This note follows a nanobody (VHH) modelled against the stress responsive A/B barrel domain containing protein of the diatom Nitzschia inconspicua, through successive rounds of replacement. Every structure and every effect on binding described here was computed by a structure prediction model; none was measured. Residues were numbered sequentially along each chain, not by an antibody scheme.

Target sequence: MHVKHIVMFTIQDDAPEEKVEAMKQGLLSLPKLVDGFIGFELGVDLKLAAGQDHPAGKNRSIVWTAWFASVPDYERYNESKEHIALVNDLIKPIIVPGSRAAIQYECH

Starting nanobody: QVQLVESGGGLVQAGGSLRLSCAASGSISSAIAMGWYRQAPGKQRELVAAIVGGILTFYADSVKGRFTLSRDNAKNTVYLQMNSLKPEDTAVYYCNVLSGGDYWGQGTQVTVSS

Folding the sequences together gives this model.
């Protein structure tokens, strides 16, 4: 049994390309910096014509998925200084405020 | 494929300084992460310092304020400046670059005598 964390957010239209790349590289580095990862995936929205407009807004730009062996392992990741610094210094400055959507669930 | 060669290790008295260098066979300007790990006898390898996304730097709590990680993209080299060395810093230091693959150097011994 694993705990999976999925988070999506929207990158600001005017975000500098180098900062977007640094943010992606930061997320991809977390499995080396923080113990407990079973797996991870970073995805970028394909911007397909269908399904882009919803009553709750547009599709998000990017998805980060990470899974752990247990809730305590996810919580350790979530509270780690590396994750907090990445969120504050690489993610928050370039995302649309309020665009973050996340879920944690048990999977097999 | 990236090859990494560390240099700069050695024996130093407590309070002293060393500068480790890690030369890469390919460009490191777009690496996901790069830095240094260390392993003391009987202990697990631990992160010492890493540059992430080219701009965000992390240090282990035990070395923060004493060690400085830097890079020279033109020379494809990563540096670790180690100041105020303590006997507890004695370990084999490994250069690490994550760039399409997870690459490690062979390690360089750092020994800090009291």
């Amino acid at each position: 049994m694993h705990v999976k964390h999925i988070v999506m957010f929207t990158i600001q239209d005017d975000a500098p390309e180098e900062k977007v790349e640094a943010m992606k590289q930061g997320l991809l580095s977390l499995p080396k910096l923080v113990d407990g990862f079973i797996g991870f995936e970073l995805g970028v929205d394909l911007k397909l014509a269908a399904g882009q407009d919803h009553p709750a807004g547009k599709n998000r730009s990017i998805v980060w998925t990470a899974w752990f062996a247990s809730v305590p392992d996810y919580e350790r990741y979530n509270e780690s200084k590396e994750h907090i610094a990445l969120v504050n210094d690489l993610i928050k400055p370039i995302i649309v405020p309020g665009s973050r959507a996340a879920i944690q669930y048990e999977c097999h | 494929q990236v090859q990494l060669v560390e240099s700069g290790g050695g024996l130093v008295q407590a309070g002293g300084s060393l500068r480790l260098s890690c030369a890469a066979s390919g460009s490191i300007s777009s690496a996901i992460a790069m830095g240094w790990y260390r392993q003391a006898p009987g202990k697990q390898r631990e992160l010492v310092a890493a540059i992430v996304g080219g701009i965000l730097t992390f240090y282990a709590d035990s070395v923060k304020g004493r060690f400085t990680l830097s890079r020279d993209n033109a020379k494809n080299t990563v540096y670790l400046q180690m100041n105020s060395l303590k006997p507890e810093d004695t370990a084999v230091y490994y250069c690490n670059v994550l760039s399409g693959g997870d690459y490690w150097g062979q390690g360089t011994q750092v020994t800090v005598s009291s």

The starting design sat on helical surface of the target, formed by residues Glu21 to Leu33 and Lys81 to Leu90. In CDR1, Ile32 lay against Gln25, Leu28 and Ser29. In CDR2, Val52 met Gly26 and Ser29, while Ile55, Leu56 and Phe58 covered a greasy strip made of Ala22, Leu33, Ala85, Leu86 and Leu90. Charged and polar contacts framed this core: Asp102 and Asn96 of CDR3 engaged the target's Lys32, and framework Asp61 paired with its Lys81. Each round below was compared with the incumbent, the best design up to that point.

The first round combined F58R and Y59L in CDR2. Phe58 had packed against the target's Leu33, Glu82 and Ala85, and the backbone of Tyr59 had hydrogen-bonded to Lys81. The pair was predicted to diminish binding, so the start remained the incumbent. The model gave no dependable placement for the variant; one possible reason is that Arg58 brought positive charge near Lys81, but the two effects were not separated.

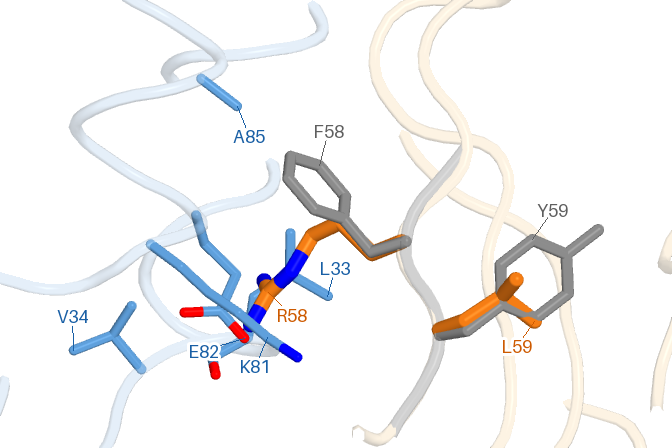
F58R and Y59L laid onto the earlier pose, with old side chains gray, new ones orange, and target residues Leu33, Val34, Lys81, Glu82 and Ala85 blue. These views use one predicted model apiece and draw its polar contacts as dashes; the discussion ignores those that don't recur across predictions.

The second round tested F58Y alone, at the same Phe58 that touched Leu33, Glu82 and Ala85. This replacement, too, was predicted to diminish binding, and it was not kept. Its pose was again unreliable, so no contact could be held responsible.

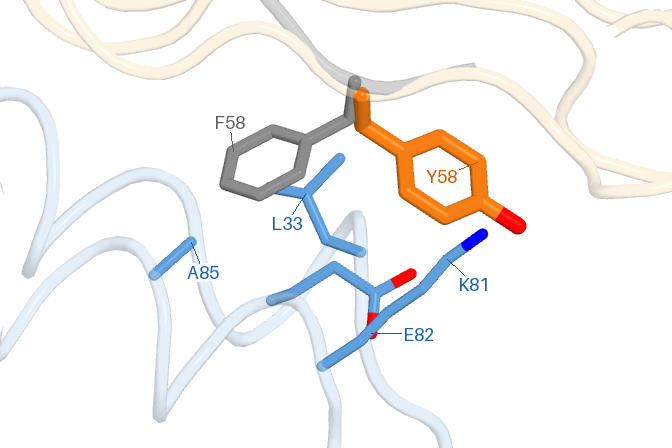
F58Y laid onto the earlier pose, with target residues Leu33, Lys81, Glu82 and Ala85.

Round three paired I32L in CDR1 with L56P in CDR2. Ile32 had packed on Gln25, Leu28 and Ser29; Leu56 had filled the greasy strip at Ala85, Leu86, Asp89 and Leu90. Predicted binding was diminished, and the incumbent stood. Without a trustworthy pose the cause stayed open, though proline's smaller, rigid side chain may have filled the strip less well than leucine.

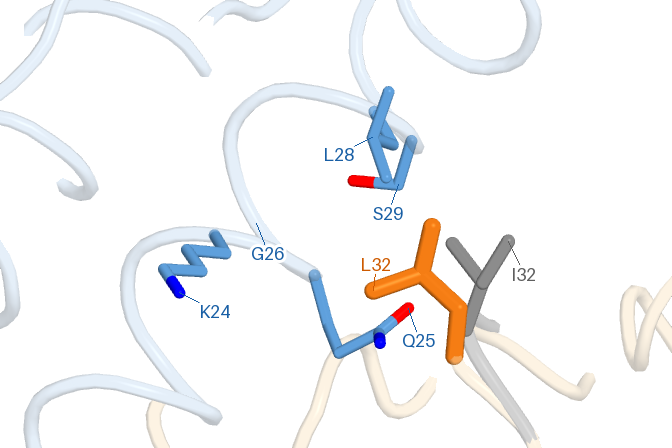
I32L laid onto the earlier pose, with target residues Lys24, Gln25, Gly26, Leu28 and Ser29.

Round four joined I55L in CDR2 to N96R in CDR3. Ile55 had rested on Ala22 and Leu90, and Asn96 had hydrogen-bonded to Lys32. The combination was predicted to diminish binding and was dropped. The new contacts could not be read with confidence; arginine facing the like-charged Lys32 is a plausible culprit, but an unproven one.

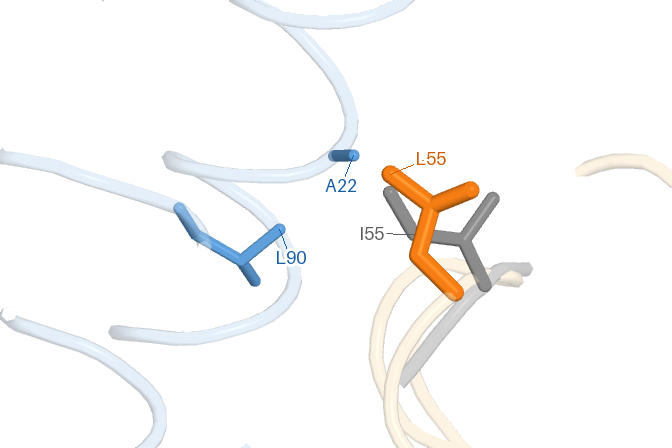
I55L beside target residues Ala22 and Leu90.

In round five, A33T changed a CDR1 alanine that had only grazed the target's Ser29. The replacement was predicted to boost binding by a large margin and became the new incumbent. Thr33 packed on Ser29 and hydrogen-bonded to it, a bond alanine's side chain cannot make and the likeliest source of the gain. Nearby, Ala31 now reached Glu21, Val52 reached Leu33 and Leu98 reached Ser29, while Ile32 gave up all three of its contacts.

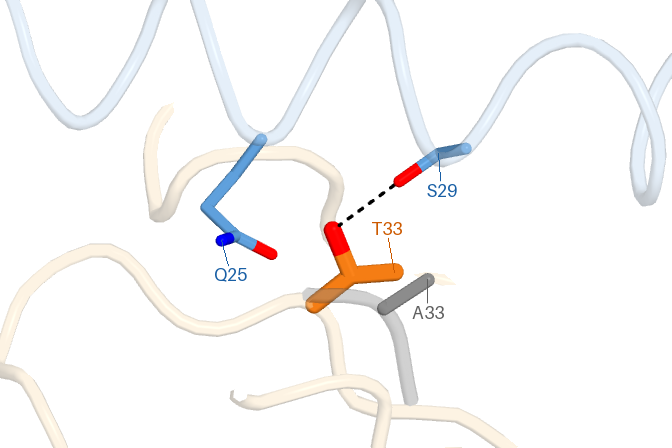
A33T beside target residues Gln25 and Ser29.

Round six returned to F58Y, now on the A33T background, where Phe58 still packed on Leu33, Glu82 and Ala85. Binding was again predicted to be diminished, and Phe58 stayed. This time the pose was clear: Tyr58 kept all three contacts and added a hydrogen bond to the backbone of Glu82. The contacts therefore do not explain the loss.

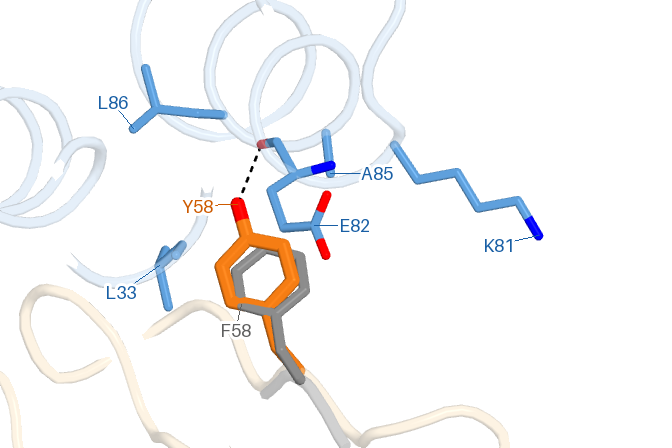
F58Y beside target residues Leu33, Lys81, Glu82, Ala85 and Leu86.

Round seven introduced G101R in CDR3, where Gly101 had made no steady contact with the target. The model predicted a boost to binding, and G101R was carried forward with A33T. Arg101 made no steady contact either. Around it, Ile32 regained Gln25, and Thr33 hydrogen-bonded to Gln25 through both backbone and side chain, while the Asp61 pairing with Lys81 disappeared. Any benefit was presumably indirect, and its route is unknown.

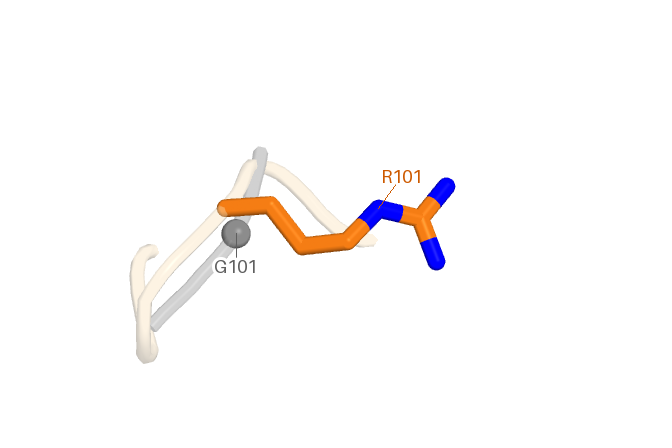
G101R, with no target residue close enough to be drawn.

Round eight replaced Asp102 of CDR3, which formed a salt bridge with the target's Lys32, in the change D102S. A large drop in binding was predicted, and the aspartate was retained. Ser102 still hydrogen-bonded to Lys32, but it carries no charge, so losing the opposite-charge pairing probably mattered. The contacts of Ile32 and Thr33 with Gln25 vanished as well.

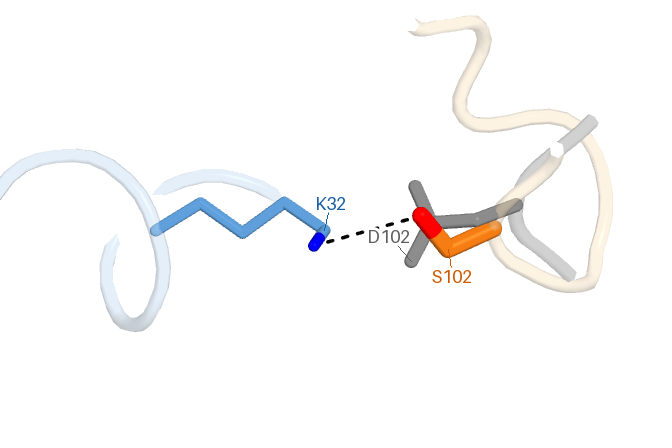
D102S beside target residue Lys32.

Round nine combined A31G and F58Y. Ala31 had packed on Glu21 and Ala22, and Phe58 on Leu33, Glu82 and Ala85. Together they were predicted to diminish binding severely, leaving the incumbent in place. Gly31, lacking a side chain, only skimmed the target, and Tyr58 lost Ala85 while bonding to the backbone of Glu82. Weakened packing may have contributed, but the shares of the two changes cannot be divided.

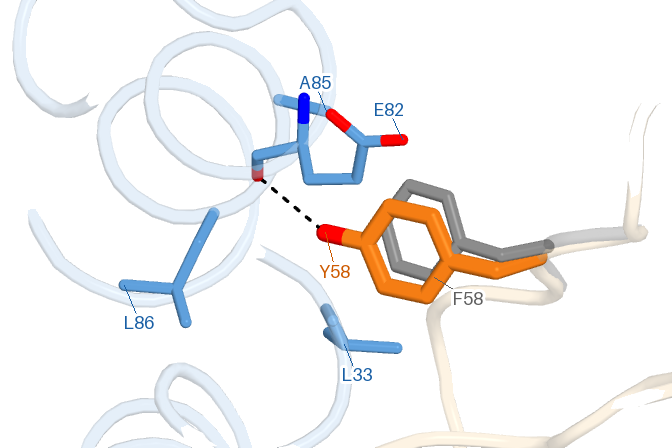
F58Y beside target residues Leu33, Glu82, Ala85 and Leu86.

In round ten the same Phe58, with its contacts to Leu33, Glu82 and Ala85, was exchanged in F58H. Binding was predicted to be greatly diminished, and the replacement was rejected. His58 held on to Leu33 and Glu82 but not Ala85. Its smaller, more polar ring probably suited that greasy neighbor less well.

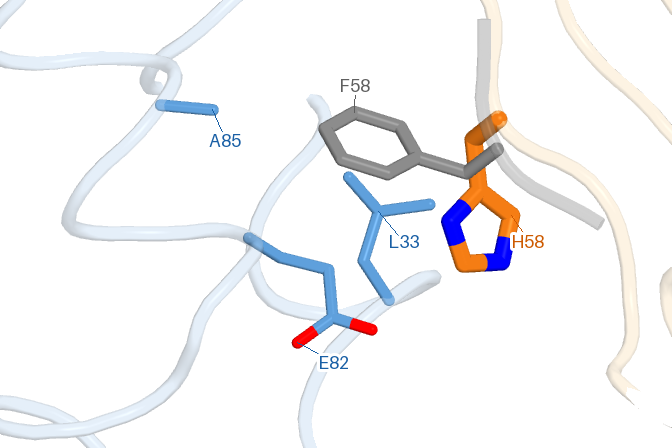
F58H beside target residues Leu33, Glu82 and Ala85.

Round eleven put I32T together with F58V. Ile32 had packed on Gln25, and Phe58 on Leu33, Glu82 and Ala85. Predicted binding was essentially unchanged, so neither was adopted. Thr32 and Val58 made only glancing contact, with Gln25 and Leu33 respectively. Ile55 gained Ala22 and Asp102 gained packing on Lys32, which may have offset the losses.

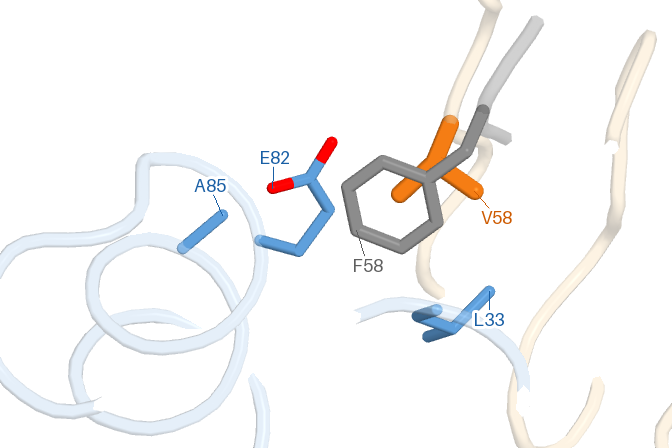
F58V beside target residues Leu33, Glu82 and Ala85.

Round twelve repeated the pair I32L and L56P on the newer background, where Ile32 touched Gln25 and Leu56 still covered Ala85, Leu86, Asp89 and Leu90. The model predicted a large loss of binding, and the incumbent survived. No reliable pose emerged. Poorer filling of the strip by proline remains a reasonable suspicion, not yet separated from I32L.

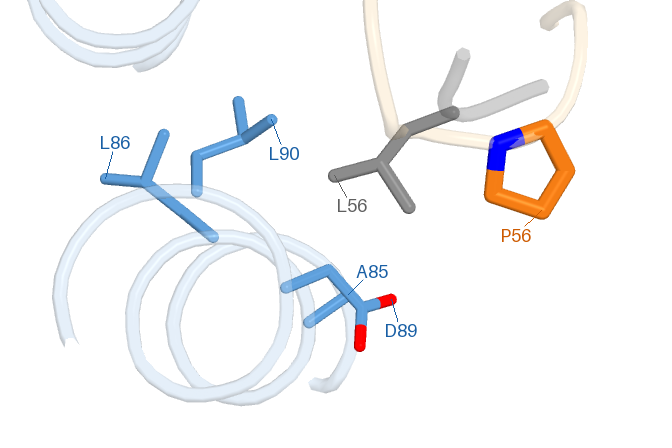
L56P beside target residues Ala85, Leu86, Asp89 and Leu90.

Round thirteen tried T33H. Thr33 had hydrogen-bonded to Gln25 through its backbone, and to Gln25 and Ser29 through its side chain. Binding was predicted to fall sharply, and threonine was kept. His33 packed on Lys32 instead, and Ala31 lost Glu21 and Ala22. The bulkier ring probably could not replace the compact threonine's contacts.

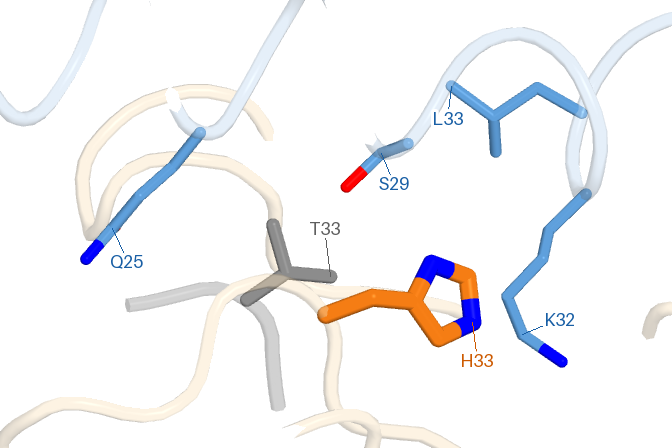
T33H beside target residues Gln25, Ser29, Lys32 and Leu33.

Round fourteen coupled I32L with T57I in CDR2. Ile32 had packed on Gln25; Thr57 had no steady contact. The pair was predicted to boost binding, and both joined A33T and G101R in the incumbent. Leu32 kept Gln25, Ile57 still touched nothing steadily, and Asp61 regained its salt bridge with Lys81, although Lys64 now sat near that same lysine. The source of the gain was not isolated, but I32L was evidently tolerable here, which shifts suspicion for round twelve toward L56P.

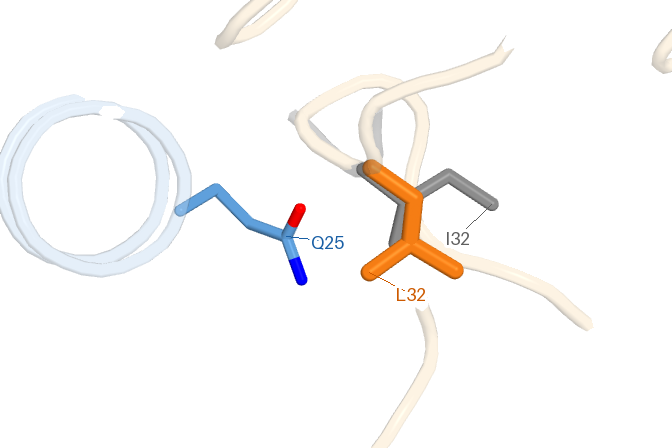
I32L beside target residue Gln25.

Round fifteen tested G53T in CDR2, where Gly53 had brushed Ala22, Gln25 and Leu90. It was predicted to diminish binding, and glycine stayed. Thr53 did pack on Ala22 and Gln25, but Ala31 lost Ala22, Leu32 lost Gln25, and Thr33 lost its backbone bond to Gln25. The added side chain probably crowded out its neighbors.

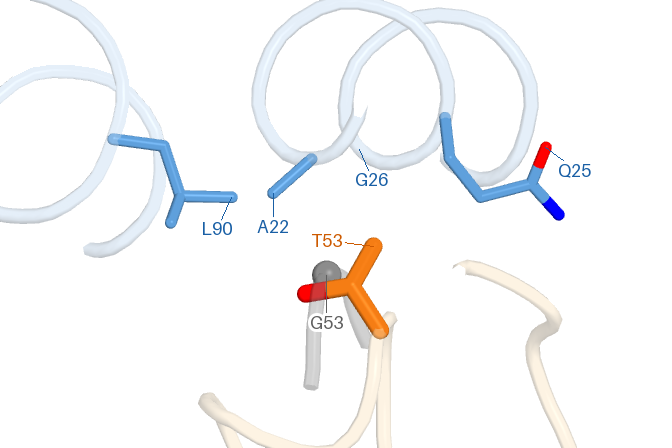
G53T beside target residues Ala22, Gln25, Gly26 and Leu90.

Round sixteen was L32G, at the CDR1 leucine packed on Gln25. The prediction was again for diminished binding, and Leu32 remained. Gly32 made no steady contact, and the hydrogen bonds from Thr33 and Leu98 to Gln25 were lost too. Removing the side chain most likely cost useful packing.

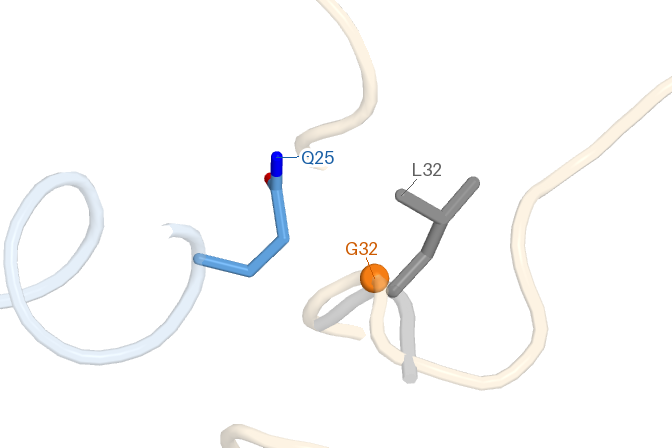
L32G beside target residue Gln25.

Round seventeen joined V52Y and F58K. Val52 had packed on Ser29 and Leu33, and Phe58 on Leu33, Glu82 and Ala85. Together they were predicted to boost binding and entered the incumbent. Tyr52 covered Leu33 and Glu82 and hydrogen-bonded to the backbone of Glu82; Lys58 packed on the same two residues, bonded to the backbone of Leu33 and formed a salt bridge with Glu82. That opposite-charge pairing probably helped, but the two replacements were never tested apart.

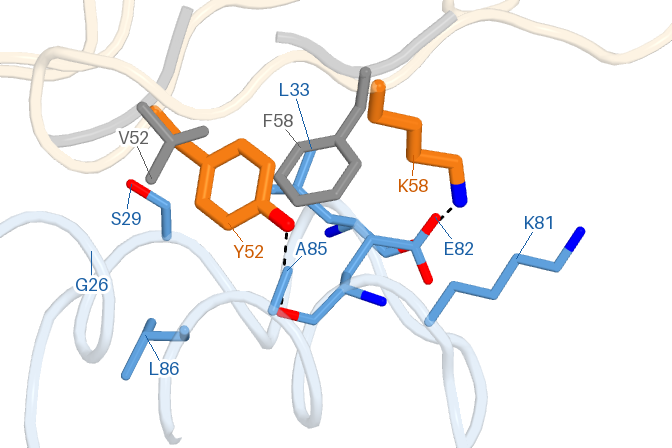
V52Y and F58K beside target residues Gly26, Ser29, Leu33, Lys81, Glu82, Ala85 and Leu86.

Round eighteen combined G53D with D102A. Gly53 had lain lightly against Ala22, Gly26 and Leu90, and Asp102 had packed on Lys32 and formed a salt bridge with it. A severe loss of binding was predicted, and neither was kept. The pose was unreliable, but alanine cannot pair with Lys32, a likely part of the cost.

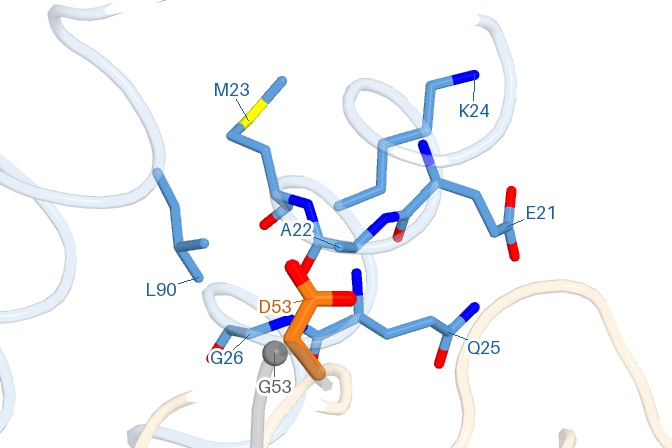
G53D laid onto the earlier pose, with target residues Glu21, Ala22, Met23, Lys24, Gln25, Gly26 and Leu90.

The incumbent after round seventeen was therefore the best design overall, with predicted binding far better than the start's. It carried I32L, A33T, V52Y, T57I, F58K and G101R.

Final nanobody: QVQLVESGGGLVQAGGSLRLSCAASGSISSALTMGWYRQAPGKQRELVAAIYGGILIKYADSVKGRFTLSRDNAKNTVYLQMNSLKPEDTAVYYCNVLSGRDYWGQGTQVTVSS

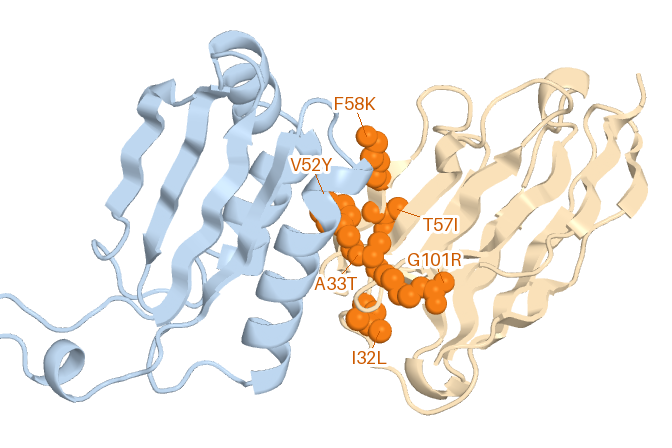
The whole final complex, with the target pale blue, the binder pale orange, and the side chains that differ from the start as orange spheres.

Taken together, the predictions favored a binder that matched this helical surface patch by patch. Beside Lys32 they favored a negative charge: Asp102 outperformed serine, and alanine fared badly in a pair. Next to Ser29, a small side chain able to hydrogen-bond suited position 33, where threonine surpassed both alanine and histidine. At position 32 leucine served well against Gln25 and glycine did not. Over Ala85, Leu86 and Leu90, greasy Leu56 was worth keeping; proline failed there twice, though always beside I32L. Position 53 was best left as glycine, since threonine lost alone and aspartate lost in company.

Position 58 depended on its surroundings. Tyrosine and histidine lost to phenylalanine, valine came out even alongside I32T, and lysine succeeded only with Tyr52 beside it, where it could pair with Glu82. Arginine near Lys32 or Lys81 is best treated with caution, as both attempts came in losing pairs. The gains that accompanied G101R and T57I, neither of which touched the target steadily, remain unexplained and offer no general rule.